The target is the iron-sulfur cluster assembly protein CyaY.

Target sequence: MNETEFHQLVDSQLERIEAAIDEAGADIDYETSGNVMTLEFDDGSQIIINRQEPMREIWLASKSGGYHFKSIDGEWICSKTGLELLTLLKQECDKHADEPIDWV

Starting nanobody (VHH), numbered sequentially along the chain: EVQLVESGGGLVQPGGSLRLSCAASGFTFSDAEMAWFRQAPGKEREFVAESDINGTTYYGASVVGRFTMSRDDSKNTVYLQMNSLRAEDTAVYYCAAFVWYSNGIPGFYWGQGTLVTVSS

The two are predicted to dock like this:
Amino acid sequence: MNETEFHQLVDSQLERIEAAIDEAGADIDYETSGNVMTLEFDDGSQIIINRQEPMREIWLASKSGGYHFKSIDGEWICSKTGLELLTLLKQECDKHADEPIDWV
Amino acid sequence: EVQLVESGGGLVQPGGSLRLSCAASGFTFSDAEMAWFRQAPGKEREFVAESDINGTTYYGASVVGRFTMSRDDSKNTVYLQMNSLRAEDTAVYYCAAFVWYSNGIPGFYWGQGTLVTVSS
């Protein structure tokens, strides 16, 4: 996967994350600056999502720890857990949120 | 200044063992997740092992059962014990650190790498 292809796939994935948060009506403030997307929760805790170009990976950090995802056939799969990125992100958001999130 | 310095790479025969070290400085070691990655010639960098913030270790499928990651907090050092080495383990091995700062932005750092060659 070349560099341009990587950034296009990551941009698409970040849009899917934003759409999932918006569709759920979740109280999560998201912002992207450079290579870093920040999700901020009501209690001030954060999840950080960072694109890591040398590995062609997306990295996610929460209070639970760090996770790294490689693109396999258009899906982002965590190398250490085997979970798909949105699945793992929803689990981590549920841990950070004060109230249950109704994921669509 | 954050530094990660790998050592212990070299030439080894198939079936042999090596122990890699990564000395870390410039951050609070006990609060960081530490990892090993490797890059074989012509391939993308791949996950080898990680020690998460809870102390749980994880391994890539190609190395599970053969490699053991450990840490020594008194020396700010992580180790990768590599046993039953195979030709496909030939790669540059990189130490990595994932550091959370109080401002919520993670610091991610790579070492310079150490070469492991498995050849008869």

All structures and outcomes here are computed predictions, and none has been tested by experiment.

## Variant 1: I53R/I105R

In the binder, I53 of CDR2 only grazes target K63 and S64, and I105 of CDR3 makes no steady contact. Versus the running best, here the starting design, the I53R/I105R variant is predicted to be the stronger binder. R53 hydrogen bonds to the backbone of target K63, while R105 packs against and hydrogen bonds to target Q46. Long polar side chains probably reach partners that isoleucine cannot use, although their separate contributions are unknown. Both mutations are carried forward.

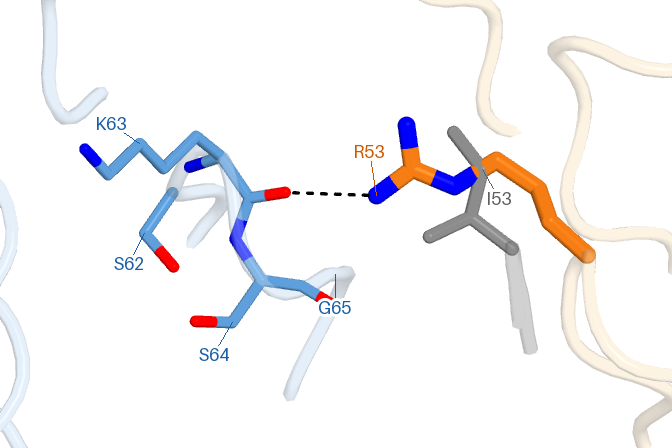
I53R beside target S62, K63, S64 and G65, with the old side chain gray, the new one orange and target residues blue. Each close-up shows one of several predicted models, with close polar atoms joined by dashes; the text follows the consensus of the predictions, so the two can differ.

## Variant 2: W100Q

Binder W100, in CDR3, lies against target S62 and K63. With W100Q, the predicted affinity for the target falls. Q100 still touches K63 and hydrogen bonds to the S62 backbone, and binder G104 and R105 gain polar contacts. These apparently do not make up for the broad indole ring, so W100 stays.

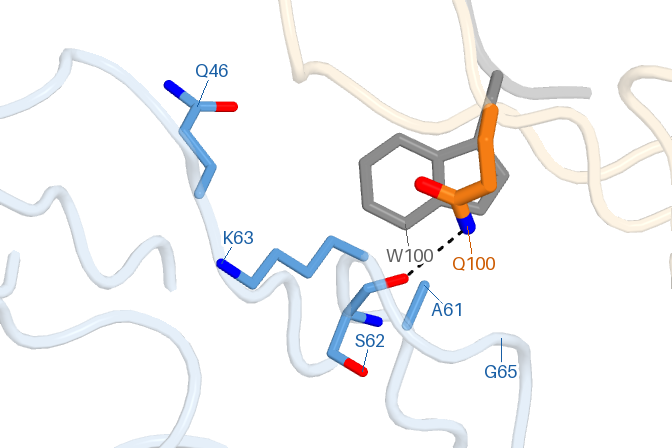
W100Q with target Q46, A61, S62, K63 and G65.

## Variant 3: E33Q

Here E33Q is examined in CDR1, where the glutamate touches target G65, hydrogen bonds to the G66 backbone and forms a salt bridge with K80. Predicted binding is enhanced by the mutation. Q33 gives up the salt bridge but keeps the hydrogen bond and packs on G66. Elsewhere, binder W100 also reaches G66, G104 bonds backbone to backbone with target Q46, and R105 pairs with target E40. A neutral amide may be easier than a charge to bury against this glycine-rich strand. E33Q joins the running best.

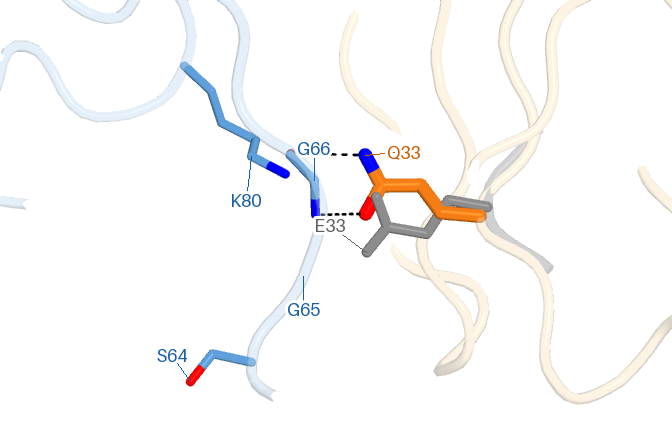
E33Q with target S64, G65, G66 and K80.

## Variant 4: N54R/R105H

Binder N54, in CDR2, has no steady partner. Binder R105 forms a salt bridge with target E40, hydrogen bonds to the G44 backbone and rests on Q46. Versus the running best, the N54R/R105H variant is expected to bind more strongly. H105 loses the salt bridge, keeps the other contacts and adds a hydrogen bond to Q46, suggesting that a compact polar ring suits this strand. R54 makes no steady contact, but an indirect contribution cannot be excluded. Both mutations are kept.

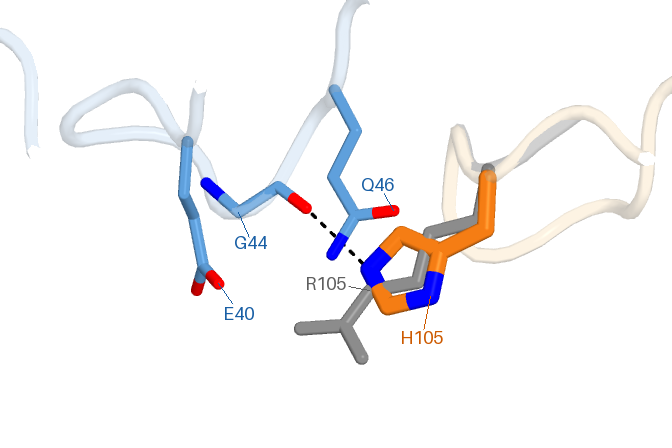
R105H with target E40, G44 and Q46.

## Variant 5: F98G

Binder F98, in CDR3, packs against target W59 and G66. With F98G, the predicted affinity drops sharply, and the complex can no longer be modelled with confidence. Glycine probably leaves a cavity beside W59 and also makes the loop more flexible. F98 is retained.

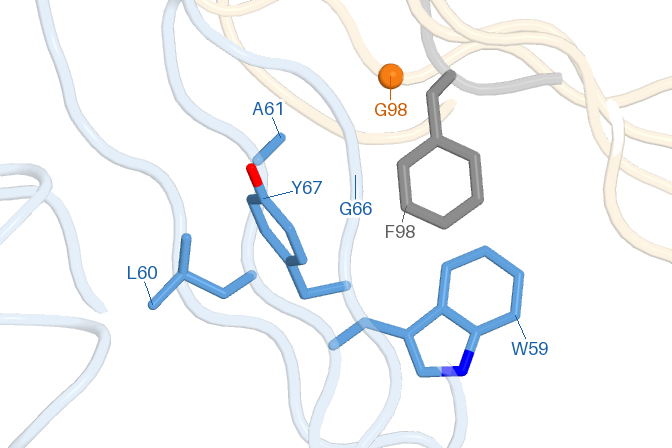
F98G with target W59, L60, A61, G66 and Y67.

## Variant 6: Q33F/A96K

Here Q33F/A96K is examined. Binder Q33 hydrogen bonds to and packs on target G66, while A96, at the base of CDR3, just brushes target W59. Predicted binding is greatly diminished, and no reliable arrangement of the two proteins emerges. A phenyl ring cannot replace the amide's hydrogen bond, and lysine may force a long, charged chain into a tight space. Either could be responsible, and neither is kept.

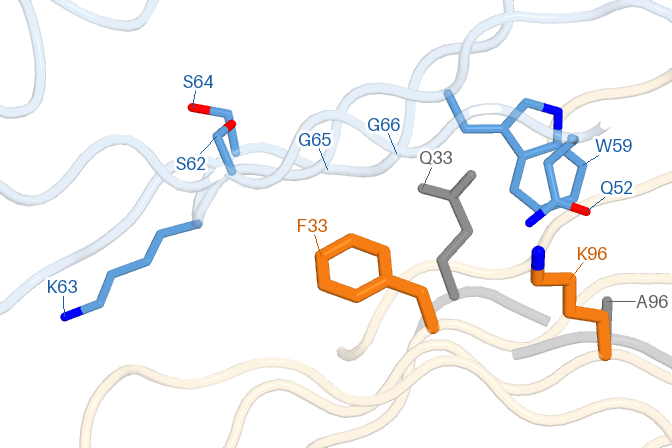
Q33F/A96K with target Q52, W59 and S62 through G66.

## Variant 7: E50D/F108Y

Binder E50, in CDR2, hydrogen bonds to target H68 and forms a salt bridge with K80. Binder F108, in CDR3, sits on target I48, N50, W59, L60 and A61. Versus the running best, the E50D/F108Y variant is predicted to be a much weaker binder, and its placement on the target is uncertain. Both changes look conservative, yet aspartate may be too short to reach its partners, and the tyrosine hydroxyl may not fit the largely nonpolar patch. The pair is discarded.

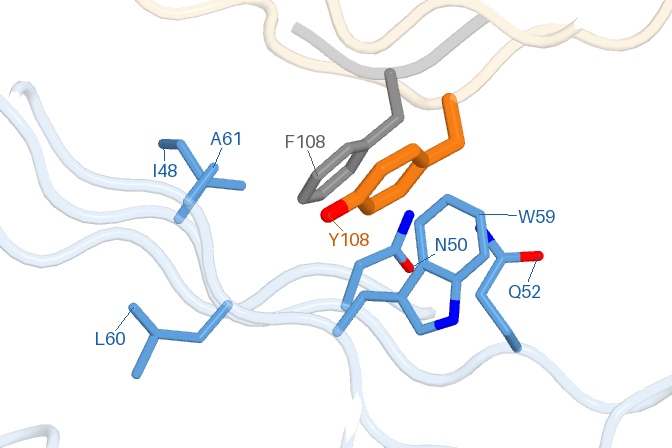
F108Y with target I48, N50, Q52, W59, L60 and A61.

## Variant 8: W100L/G104T

In the running best, W100 now hydrogen bonds to the target S62 backbone and covers S62, G65 and G66. Binder G104, also in CDR3, bonds backbone to backbone with target Q46. With W100L/G104T, the modelled affinity falls. L100 touches target A61 and G65 without a hydrogen bond, T104 has no steady contact, and binder H105 loses its hydrogen bonds. Leucine lacks the indole NH, and branched threonine may distort the loop. Neither is adopted.

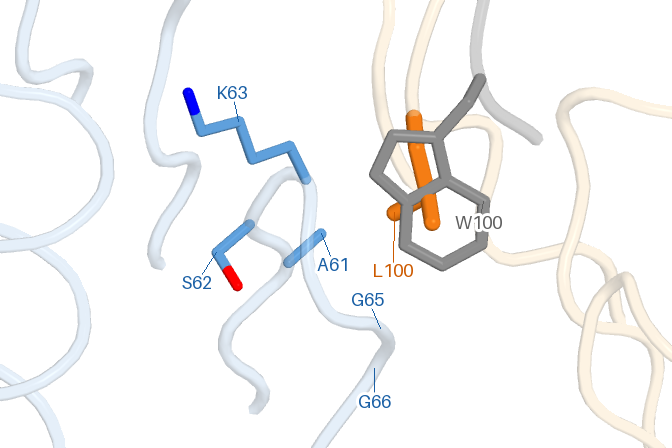
W100L with target A61, S62, K63, G65 and G66.

## Variant 9: R53E/Y58G

Here R53E/Y58G is examined in CDR2, where R53 hydrogen bonds to the backbone of target K63 and S64, and Y58 lies against target K80. Predicted binding is severely diminished, with no dependable model of the complex. Glutamate cannot donate hydrogen bonds to backbone carbonyls as arginine can, and glycine offers K80 no ring to rest on. Both losses may matter, and the running best stands.

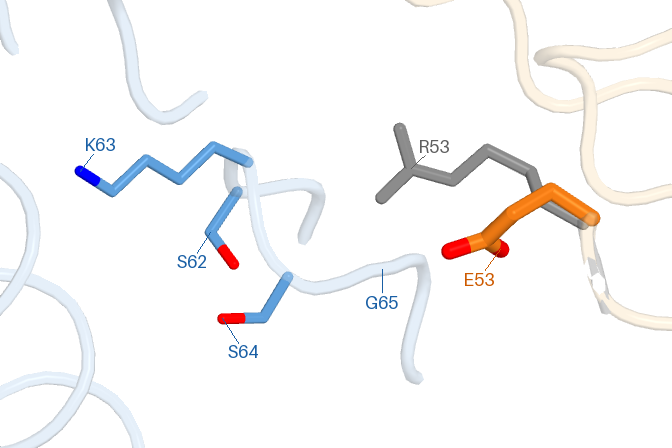
R53E, with the variant laid onto the earlier design's pose, beside target S62 through G65.

## Variant 10: Y58K/G107A

Binder Y58 packs on target K80, and G107, in CDR3, lightly touches target I48. Versus the running best, the Y58K/G107A variant is expected to bind far more weakly. K58 hardly meets K80, A107 has no steady contact, and binder W100 shifts from target G65 toward K63 and H96. Lysine may be repelled by K80, while the added methyl group at 107 may reshape CDR3. Neither mutation is kept.

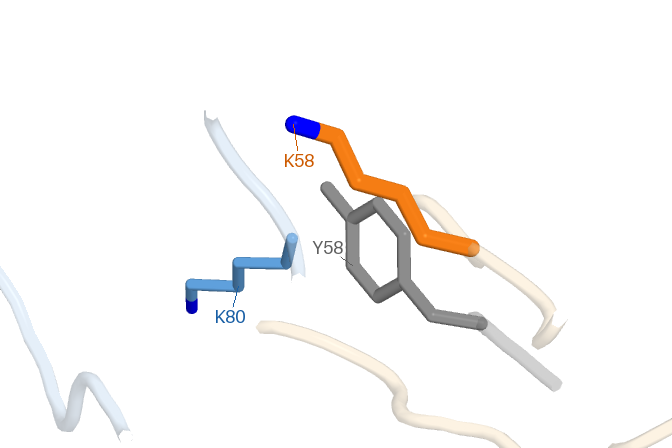
Y58K with target K80.

## Variant 11: R53Q/P106Y

Binder R53 bonds to the backbone of the target K63–S64 loop, and P106, in CDR3, packs on target Q46, I48 and A61. With R53Q/P106Y, the predicted affinity falls steeply. Q53 finds no steady partner, and Y106 keeps I48 and A61 but leaves Q46. Binder G104 and H105 also lose their bonds to the target backbone. Glutamine may be too short, and proline may be needed to hold its neighbors against the strand. Both changes are dropped.

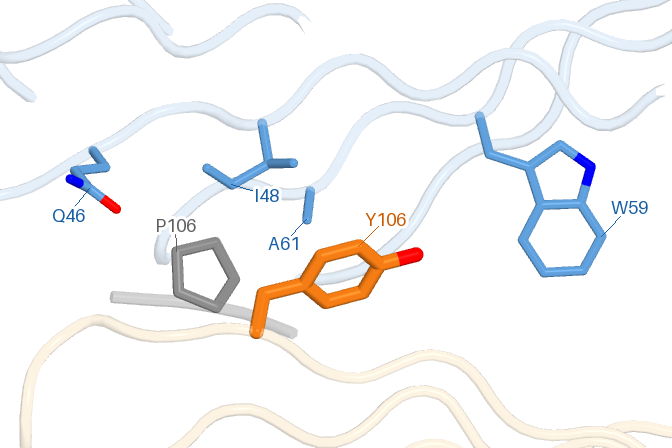
P106Y with target Q46, I48, W59 and A61.

## Variant 12: F108N

Here F108N is examined, replacing the binder ring that spans target I48, N50, W59, L60 and A61. Predicted binding is greatly diminished by it. N108 hydrogen bonds to N50 and still touches W59, but loses I48, L60 and A61. Contacts made by binder E44, R45 and R53 also disappear. A new hydrogen bond seems a poor exchange for broad hydrophobic burial, and F108 stays.

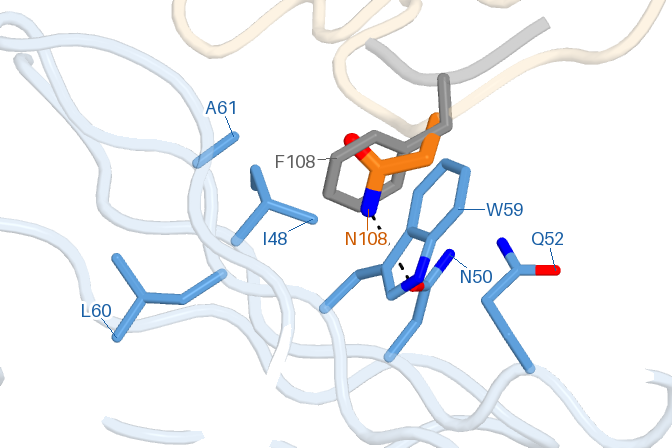
F108N with target I48, N50, Q52, W59, L60 and A61.

## Variant 13: R53N/F98Y

Binder R53 holds the backbone of target K63 and S64, while F98 contacts target W59 and G66. Versus the running best, the R53N/F98Y variant is predicted to be far weaker. N53 makes no steady contact, and Y98 keeps G66 but loses W59. Binder E50 and W100 also lose their hydrogen bonds to target H68 and S62. Asparagine probably lacks the reach of arginine, and the added hydroxyl may displace the ring at 98. The variant is set aside.

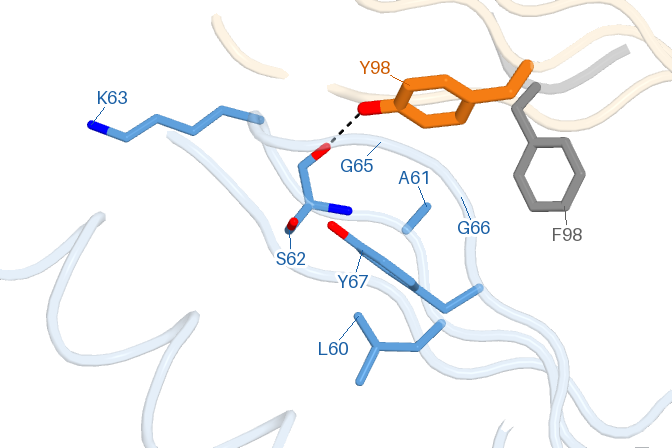
F98Y with target L60, A61, S62, K63, G65, G66 and Y67.

## Variant 14: Y58S/G104L

Binder Y58 rests on target K80, and G104 pairs with the target Q46 backbone. With Y58S/G104L, the computed affinity decreases markedly. S58 makes no steady contact, whereas L104 preserves the backbone bond and adds packing on target S45. Binder R53 lets go of target S64, and W100 of G66. Loss of the tyrosine ring is a plausible cause, since every variant lacking it fares poorly, but it is never replaced alone. Neither change is carried forward.

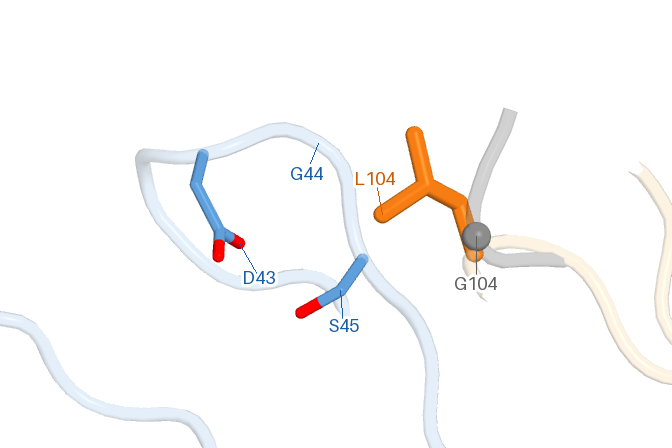
G104L with target D43, G44 and S45.

## Variant 15: H105G/P106I

Here H105G/P106I is examined. Binder H105 hydrogen bonds to target G44 and Q46, and P106 lies on target Q46, I48 and A61. Predicted binding is strongly diminished. G105 has no steady contact, and I106 retains I48 and A61 but not Q46. The binder framework also shifts, with F37 leaving target M55 and R45 leaving P54. Removing a polar anchor together with a rigid proline probably loosens CDR3, so the running best is unchanged.

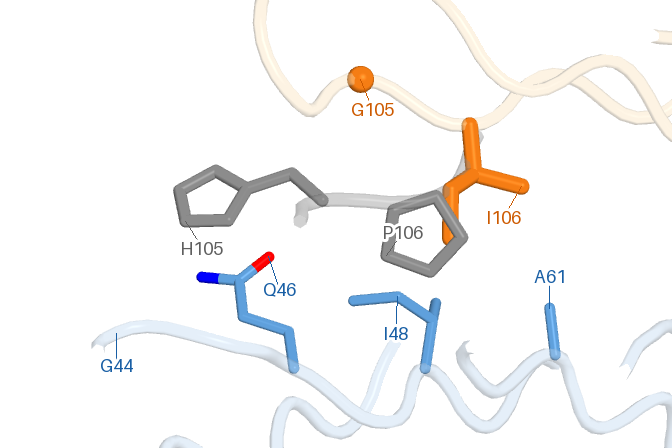
H105G/P106I with target G44, Q46, I48 and A61.

## Variant 16: W100Y

Binder W100 covers target S62, G65 and G66 and hydrogen bonds to the S62 backbone. Versus the running best, the W100Y variant is predicted to be the weaker binder. Y100 instead bonds to the target Q46 backbone and packs on S62, K63 and H96, while binder H105 loses its hydrogen bonds. Aromatic character alone appears insufficient, and the indole's size and shape probably matter. W100 is retained.

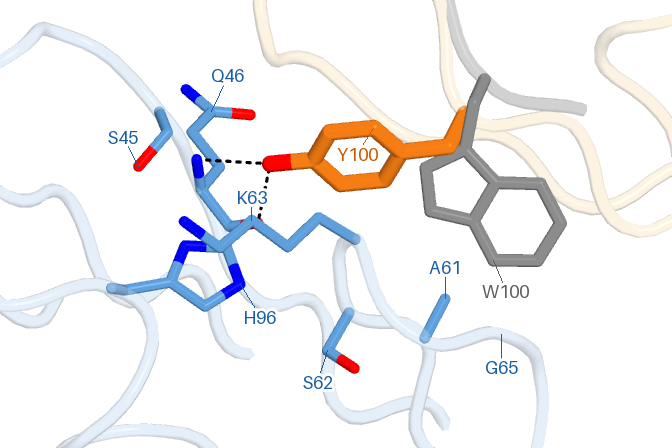
W100Y with target S45, Q46, A61, S62, K63, G65 and H96.

## Variant 17: F108V

Binder F108 fills the patch formed by target I48, N50, W59, L60 and A61. With F108V, the predicted affinity falls substantially. V108 reaches only W59, and binder W110 loses its hydrogen bond to target Q52. Valine is hydrophobic but presumably too small to cover this surface, so F108 remains.

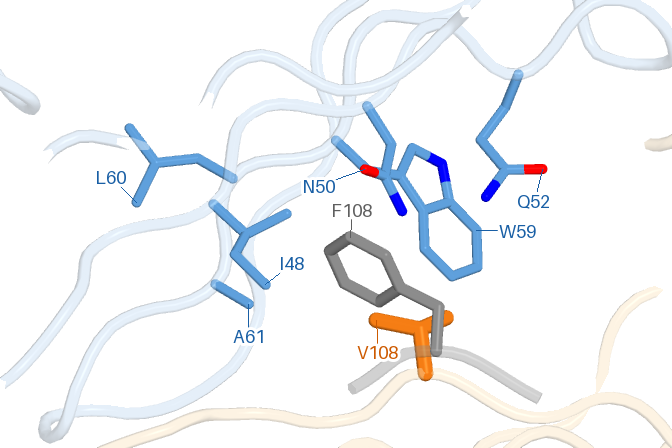
F108V with target I48, N50, Q52, W59, L60 and A61.

## The final design

The best design overall is variant 4, which carries E33Q/I53R/N54R/I105H. It is predicted to bind far better than the starting nanobody, and its interface is modelled with confidence.

Final sequence: EVQLVESGGGLVQPGGSLRLSCAASGFTFSDAQMAWFRQAPGKEREFVAESDRRGTTYYGASVVGRFTMSRDDSKNTVYLQMNSLRAEDTAVYYCAAFVWYSNGHPGFYWGQGTLVTVSS

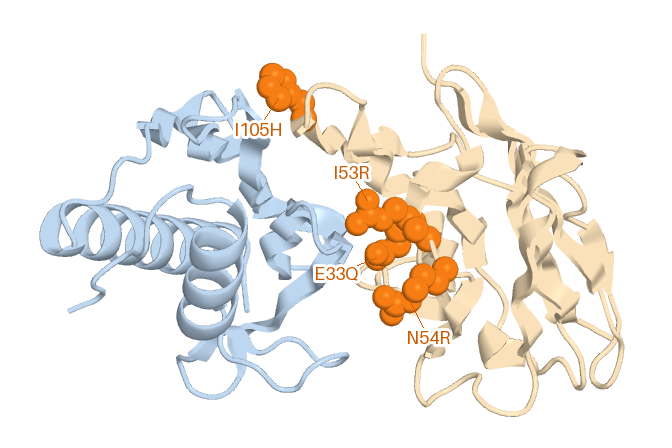
The final complex, with the target pale blue, the binder pale orange and side chains that differ from the start as orange spheres.

## What the target wants from a binder

The predictions favor an aromatic core over the target strands around W59. Binder F98 and F108 have the clearest support, since replacing either alone causes a large predicted loss. Position 100 favors tryptophan over glutamine or tyrosine. Binder framework residues F37, R45 and W110 extend this core toward target M55, and F47 covers target H68, although none of these is varied.

Around the core, the predictions favor side chains that hydrogen bond to exposed target backbone: neutral Q33 at target G66, long R53 at K63 and S64, and H105 at G44 and Q46. Binder G104 and P106 appear to position CDR3 along the Q46 strand, while E50 and Y58 meet target K80 with a negative charge and a flat ring. Apart from Q33, these preferences rest on paired mutations and are less certain.

The predictions disfavor shrinking the core aromatics or trading their packing for a hydrogen bond. More tentatively, they argue against hydroxyl groups at binder 98 and 108, shorter or acidic side chains at 53, and lysine facing target K80. Salt bridges need not be kept for their own sake, as those at binder 33 and 105 are both given up in variants predicted to bind better.